Scientist: This site on a SnoaL-like domain-containing protein from Sphingomonadaceae mixes aromatic and aliphatic side chains with arginines and glutamates. How can a nanobody cover the greasy parts while accommodating the charges?

The target is: MDLEKRALAADLLHEFCWRADSGAGTGIAELFTDDATVATPHFRLAGREQIDAWFSERAKPGERTVRHLLSNLRFDEREDGTMEVTAYSMVTILLPTGEAARVAVGTSTDELVFEGGRALFARRQLDIAFEGRLPVDGGAA

The starting nanobody is: EVQLVESGGGLVQTGDSLRLSCAASGSGVNILPMAWFRQAPGKQRELVARVGASGSTYYADFAKVRFTISRDTAKQTVYLQMSSLRPEDTAVYYCAVDDYWGLYWGQGTQVTVSS

Predicted complex (target, then binder):
Amino acid sequence: MDLEKRALAADLLHEFCWRADSGAGTGIAELFTDDATVATPHFRLAGREQIDAWFSERAKPGERTVRHLLSNLRFDEREDGTMEVTAYSMVTILLPTGEAARVAVGTSTDELVFEGGRALFARRQLDIAFEGRLPVDGGAA
Amino acid sequence: EVQLVESGGGLVQTGDSLRLSCAASGSGVNILPMAWFRQAPGKQRELVARVGASGSTYYADFAKVRFTISRDTAKQTVYLQMSSLRPEDTAVYYCAVDDYWGLYWGQGTQVTVSS
């Protein structure tokens, strides 16, 4: 496995999470190829325009706290030079009015391409294994 | 827990208008993105229209001219005004709230457009 490609792949997955958490989705579509797809068991987004529309404006600044935690990344480089990456995710969302954060634990399965010294998502499959609530004491400083 | 209830579907003729409503319950839903999807028989759900947290809207190409999404945040309700309906618009229409790790979905409301 190409160690440089592995590093670029991990950086891509983490950058997606950073933009989702800290940037309210701004620029997430730039991490995808023009004809990329995102799918869940219930629906599919096709192309950058739909992906941008979906991930942009998920919340106004300060209206919620979101943290994506990724773990257990597995990298599978294909014969054609693309890479499949699977990861476990834990996503927590706390709304300003909420007394408990919502928690979703799931799996991403991603197909990546490598262009111009960077990795891009060609396909993301996002699944939820389970969800629940996390009590929050007194809020953070 | 978020619950969504769609209403306003029915059997109509080509050229008619319908207004779909989706009432959402649950704390904080009024600040989340909300969307309409539709599912024709044998197809995956497709995005029709979305209103984001700041009130910006997105429409699929087939909807841009004929459909309007709007939201009443005080009532936690999203609407889809559909005009100039065509037989191709026949589908179950689903409301969704985007809370990131998944969507909360309603049960759907059937829209059937006859010629």
């Amino acid at each position: 496995m190409d160690l440089e490609k592995r590093a670029l792949a991990a950086d891509l997955l983490h950058e997606f999470c950073w933009r989702a958490d800290s940037g309210a989705g701004t620029g997430i579509a730039e991490l995808f190829t023009d004809d990329a797809t995102v799918a869940t068991p219930h629906f599919r987004l096709a192309g950058r325009e739909q992906i941008d529309a979906w991930f942009s404006e998920r919340a106004k600044p300060g209206e919620r706290t979101v943290r994506h935690l990724l773990s257990n990344l597995r990298f599978d480089e294909r014969e054609d030079g693309t890479m499949e990456v699977t990861a476990y995710s834990m996503v927590t969302i706390l709304l300003p009015t909420g007394e408990a954060a919502r928690v979703a634990v799931g799996t991403s399965t991603d197909e990546l391409v490598f262009e111009g010294g960077r990795a891009l998502f060609a396909r993301r499959q996002l699944d939820i294994a389970f969800e629940g609530r996390l009590p929050v004491d007194g809020g953070a400083a | 827990e978020v619950q969504l209830v769609e209403s306003g579907g029915g059997l109509v003729q080509t050229g008619d208008s319908l207004r779909l409503s989706c009432a959402a319950s649950g704390s904080g839903v009024n600040i989340l993105p909300m969307a309409w999807f539709r599912q024709a028989p044998g197809k995956q759900r497709e995005l029709v229209a979305r209103v984001g947290a700041s009130g910006s809207t997105y429409y699929a190409d087939f909807a841009k001219v004929r459909f309007t999404i709007s939201r009443d945040t005080a009532k936690q309700t999203v609407y889809l005004q559909m005009s100039s309906l065509r037989p191709e618009d026949t589908a179950v229409y689903y409301c969704a709230v985007d809370d990131y790790w998944g969507l909360y979905w309603g049960q759907g409301t059937q829209v059937t457009v006859s010629s």

Colleague: We can take it one substitution at a time, numbering each chain sequentially rather than by an antibody scheme. All the structures and outcomes are model predictions, with no experimental test behind them.

Scientist: What does Y58N do, in the binder's CDR2?

Colleague: Y58 lies against E49, Q50 and A53 on a target helix. The mutant underperforms in silico, so the starting design stays. It has no reliable docked pose, but asparagine probably cannot replace the ring's broad contact surface.

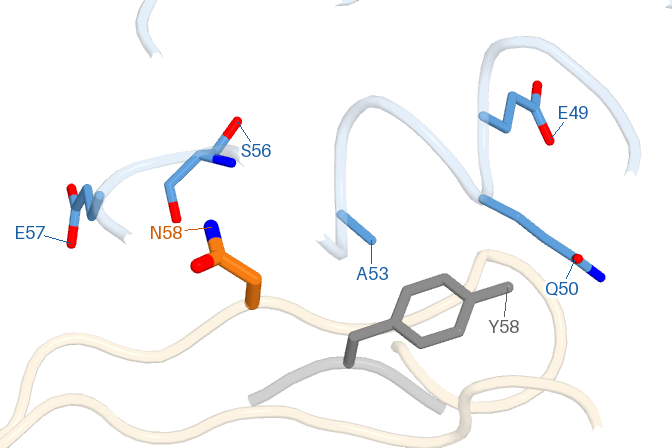
Y58N near target E49, Q50 and A53, with the old side chain gray, the new one orange and target residues blue. The close-ups each come from a single predicted structure, whose polar contacts are dashed; the text goes by what most predictions agree on, which may be fewer bonds.

Scientist: And Y100G, in CDR3?

Colleague: Y100 rests against target R58 and I93, and its backbone hydrogen-bonds to that arginine. Predicted affinity is higher, making this the best design so far. Glycine only grazes target R58, R64 and I93, while binder R45 gains contact with target F43. Added flexibility may let the loop settle differently, though the contacts give no clear explanation.

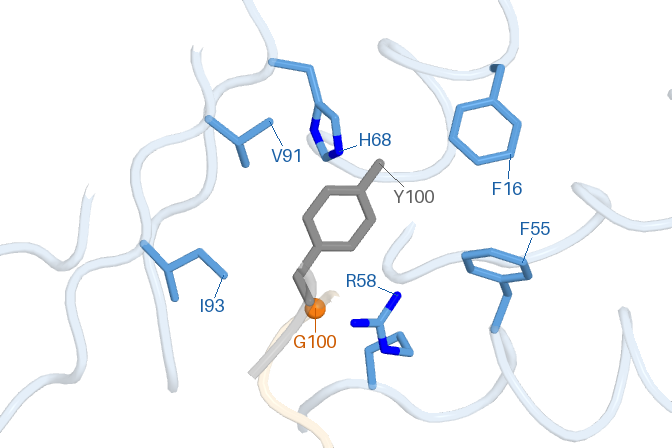
Y100G with target F55, R58 and I93 among the surrounding residues.

Scientist: With G100 carried forward, how does Y58R fare?

Colleague: It replaces the tyrosine covering target E49, Q50 and A53, and it comes out behind in the prediction. The model cannot place this mutant with confidence. A positive charge near E49 is apparently no substitute for the ring.

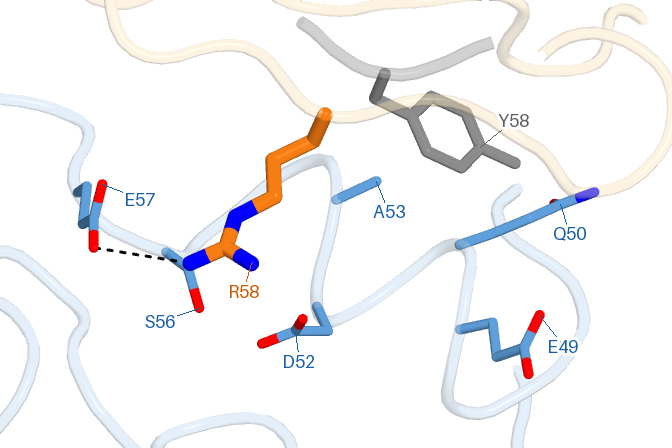
Y58R beside target E49, Q50, D52 and A53.

Scientist: What about Y104F, in CDR3?

Colleague: Y104 leans on target R102, a strand residue, and hydrogen-bonds to it. The prediction is essentially unchanged, so Y104 stays. Phenylalanine keeps no consistent contact with the target, suggesting that the tyrosine's interactions contribute little here.

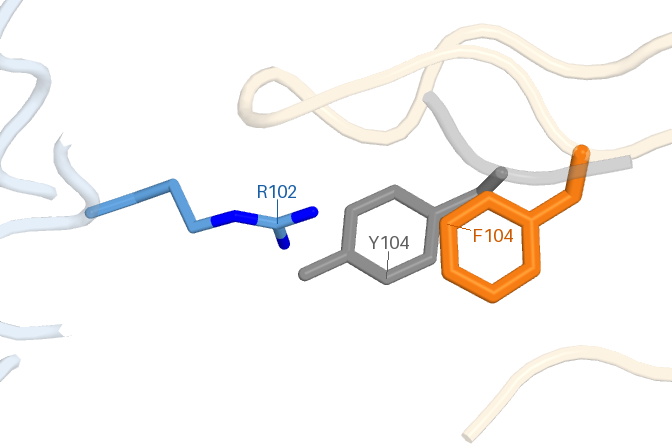
Y104F beside target R102.

Scientist: And an acid there, Y104E?

Colleague: The same ring contact and hydrogen bond to target R102 are at stake. This mutant ties in silico and is not kept. Glutamate could pair with arginine in principle, but it forms no lasting contact, perhaps because water solvates both charges well.

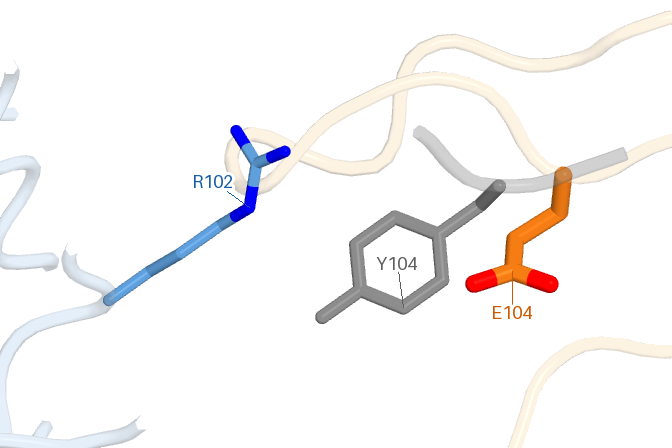
Y104E near target R102.

Scientist: What happens with A53I, in CDR2?

Colleague: Binder A53 shares a backbone-to-backbone hydrogen bond with E57 in a target loop. Predicted affinity stays about level, and alanine remains. Isoleucine preserves the bond and also touches target E57, A59 and K60. The backbone bond seems to be what matters, and either residue supplies it.

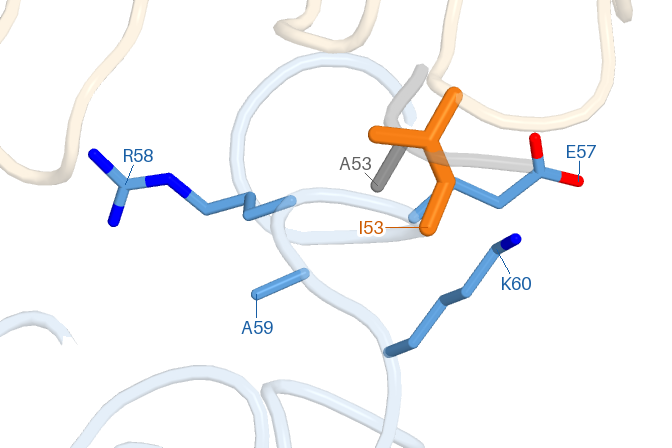
A53I alongside target E57, A59 and K60.

Scientist: How about I31G, in CDR1?

Colleague: I31 makes only glancing contact with target E63. The substitution is computed to be favorable and joins G100 in the best design so far. Glycine has no persistent target contact, so direct interactions do not explain the gain. Shedding a poorly buried hydrophobic group or loosening CDR1 might help.

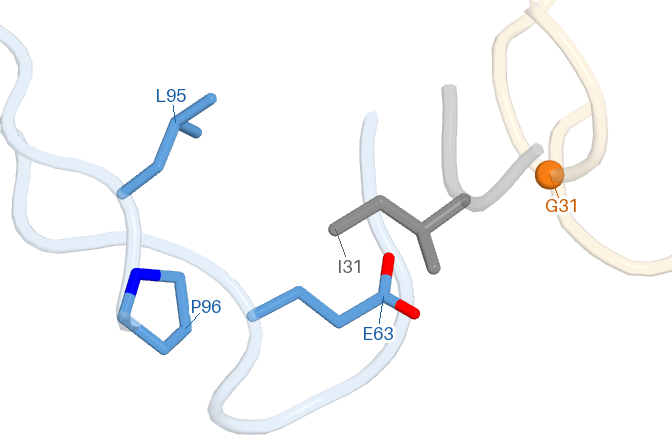
I31G near target E63, L95 and P96.

Scientist: What does S54Y do in CDR2?

Colleague: Binder S54 touches target E57 and has a backbone hydrogen bond to it. The mutant comes out about even in the prediction, so serine stays. Tyrosine retains those interactions and reaches target K60. Binder L32 and G55 gain contacts too, but binder W101 loses target I93 and R102, so the changes may offset each other.

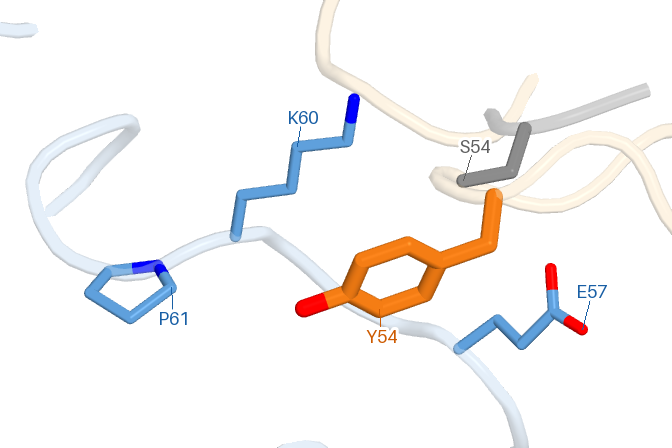
Y54 replacing serine in S54Y, beside target E57, K60 and P61.

Scientist: What about Y58S?

Colleague: This takes the ring away from target E49, Q50 and A53. Predicted affinity is lower, and the substitution is dropped. Serine reaches only A53, while binder W101 trades target R102 for V91. So short a side chain probably leaves too much of the helix uncovered.

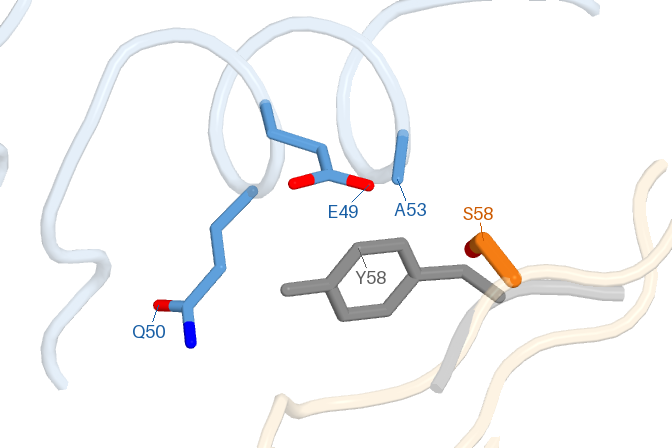
Y58S facing target E49, Q50 and A53.

Scientist: And L103V, in CDR3?

Colleague: Binder L103 sits against the target aromatics F43 and W54. The computed result hardly moves, and leucine is retained. Valine keeps W54 but loses F43, and binder W101 loses target I93. The position appears to tolerate a smaller hydrophobic group.

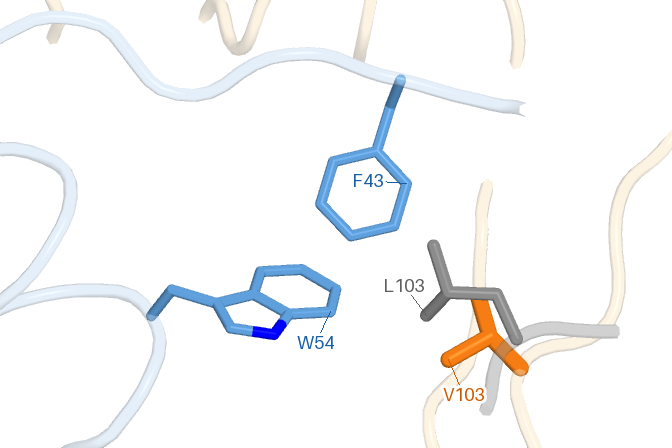
L103V next to target F43 and W54.

Scientist: Suppose tyrosine goes back in, with G100Y?

Colleague: G100 now makes backbone hydrogen bonds to target R58 and R64. The reversal is neutral in silico, so glycine stays. Tyrosine contacts target R58, A59, R64, I93 and L95 and hydrogen-bonds to E63, which may compensate for the lost backbone bonds. Glycine's earlier advantage thus seems to depend on context, since I31G has arrived in between.

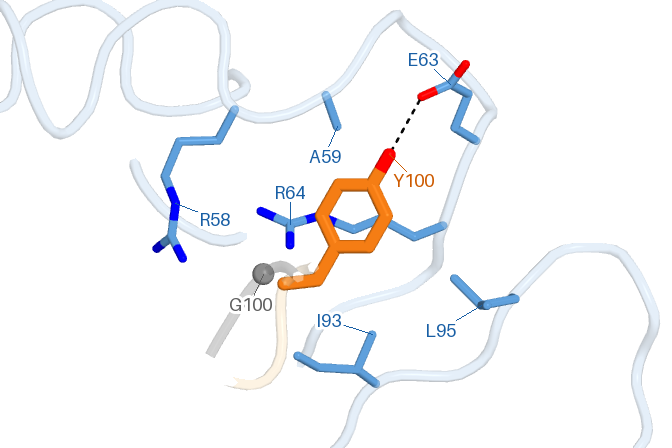
G100Y among target R58, A59, E63, R64, I93 and L95.

Scientist: How does Y58M compare?

Colleague: The starting point is again tyrosine across target E49, Q50 and A53. This substitution is computed to be unfavorable and is set aside. Methionine holds Q50 and A53 but misses E49, and binder W101 loses target I93. Together with asparagine, arginine and serine, it suggests that this helix prefers a flat, rigid ring.

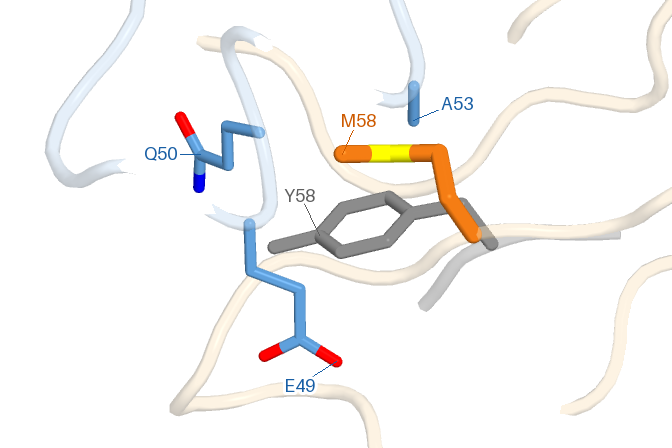
Y58M against target E49, Q50 and A53.

Scientist: What about G28N, in CDR1?

Colleague: G28 has no regular contact with the target. The mutant outperforms the best design so far in silico and takes its place. Asparagine makes no stable contact either, but CDR3 rearranges. Binder W101 gains target L95, R133 and a backbone hydrogen bond to R102 while leaving A104, and binder D99 loses its salt bridge to R102. The benefit is presumably indirect, and its cause is unclear.

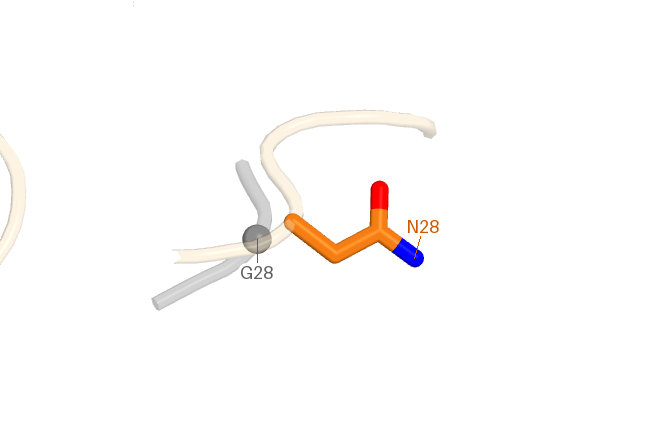
G28N, with no target residue close enough to be drawn.

Scientist: And D98S, in CDR3?

Colleague: D98 forms a salt bridge with target R58. The mutant comes out ahead in the prediction and becomes the best design so far. Serine touches target W54 and hydrogen-bonds to its backbone, and the whole pose shifts. Binder E1 pairs with target R133, V2 meets L95, and G26 makes a backbone hydrogen bond to T97. Binder K64 loses its salt bridge to target E49, and binder W101 gives up L95 and its bond to R102. The small, neutral side chain may permit a better overall seating.

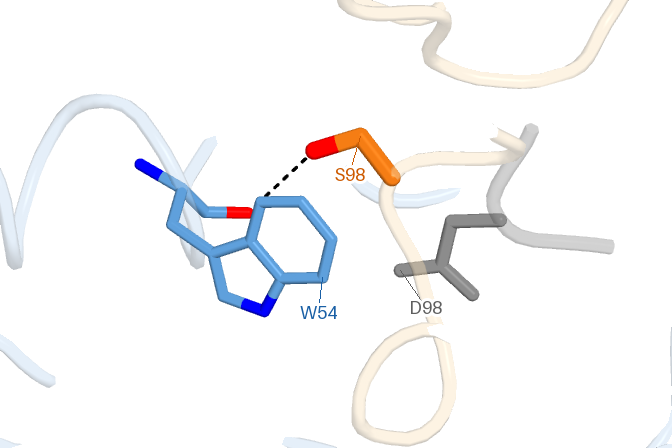
D98S beside target W54, with the old binder laid onto the new pose.

Scientist: What does the neighboring D99N do?

Colleague: In this pose, D99 lies against target R58 and I93 and forms salt bridges with R58 and R64. Predicted affinity is far lower, so aspartate stays. Asparagine retains only a backbone hydrogen bond to R64. Binder S27, L103 and Y104 also lose target L95, A104 and I93, respectively. Since the two side chains are similar in size, the negative charge is probably what anchors the loop.

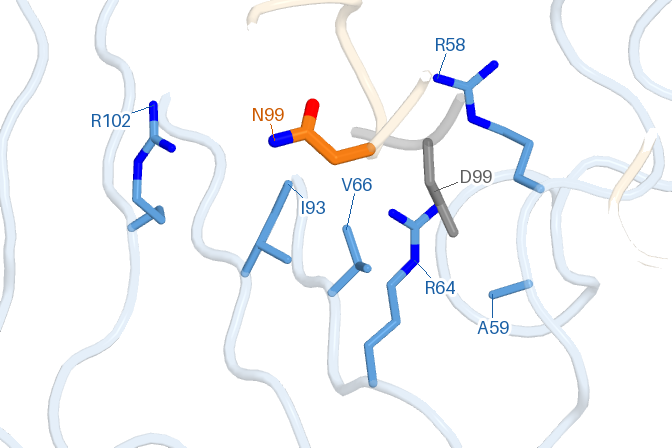
D99N near target R58, R64 and I93.

Scientist: Which design is best overall?

Colleague: The one carrying G28N, I31G, D98S and Y100G. It comes out far ahead of the start in the prediction, with a confidently modelled interface.

Its sequence is: EVQLVESGGGLVQTGDSLRLSCAASGSNVNGLPMAWFRQAPGKQRELVARVGASGSTYYADFAKVRFTISRDTAKQTVYLQMSSLRPEDTAVYYCAVSDGWGLYWGQGTQVTVSS

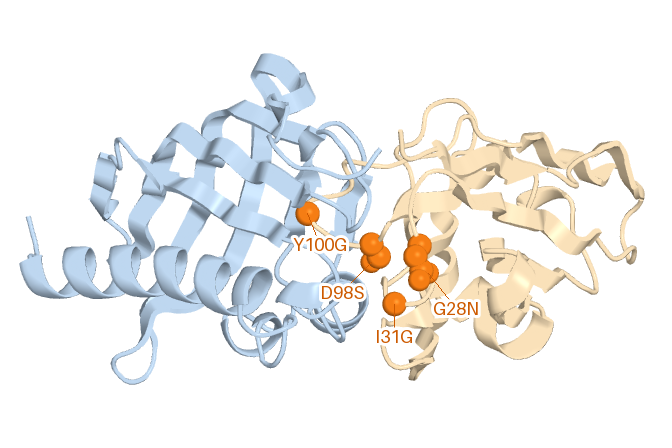
The final complex, with the target pale blue, the binder pale orange and side chains that differ from the start as orange spheres.

Scientist: So what does this target want from a binder?

Colleague: The predictions most clearly favor an aromatic ring at binder position 58, over the target's E49, Q50 and A53, and an acid at 99, between target R58 and R64. Beside that acid, they prefer a small, neutral hydrogen-bonding residue at 98, facing target W54.

In the final model, binder W101 occupies a largely hydrophobic pocket formed by target F16, V38, T40, F55, H68, V91 and L126, and hydrogen-bonds to H68. Binder F37 covers target F43 and W54, binder R50 bonds to the backbone around W54, and the CDR2 backbone holds target E57. W101, F37 and R50 are never varied, so their importance is inferred from structure alone.

The predictions also favor asparagine at binder 28 and glycine at 31, probably indirectly, and glycine at 100 in some contexts. Extra bulk at 53 or 54 brings no computed gain, and 103 and 104 tolerate the changes tried. They argue against removing the ring at 58, neutralizing 99, or assuming that more contacts mean higher predicted affinity.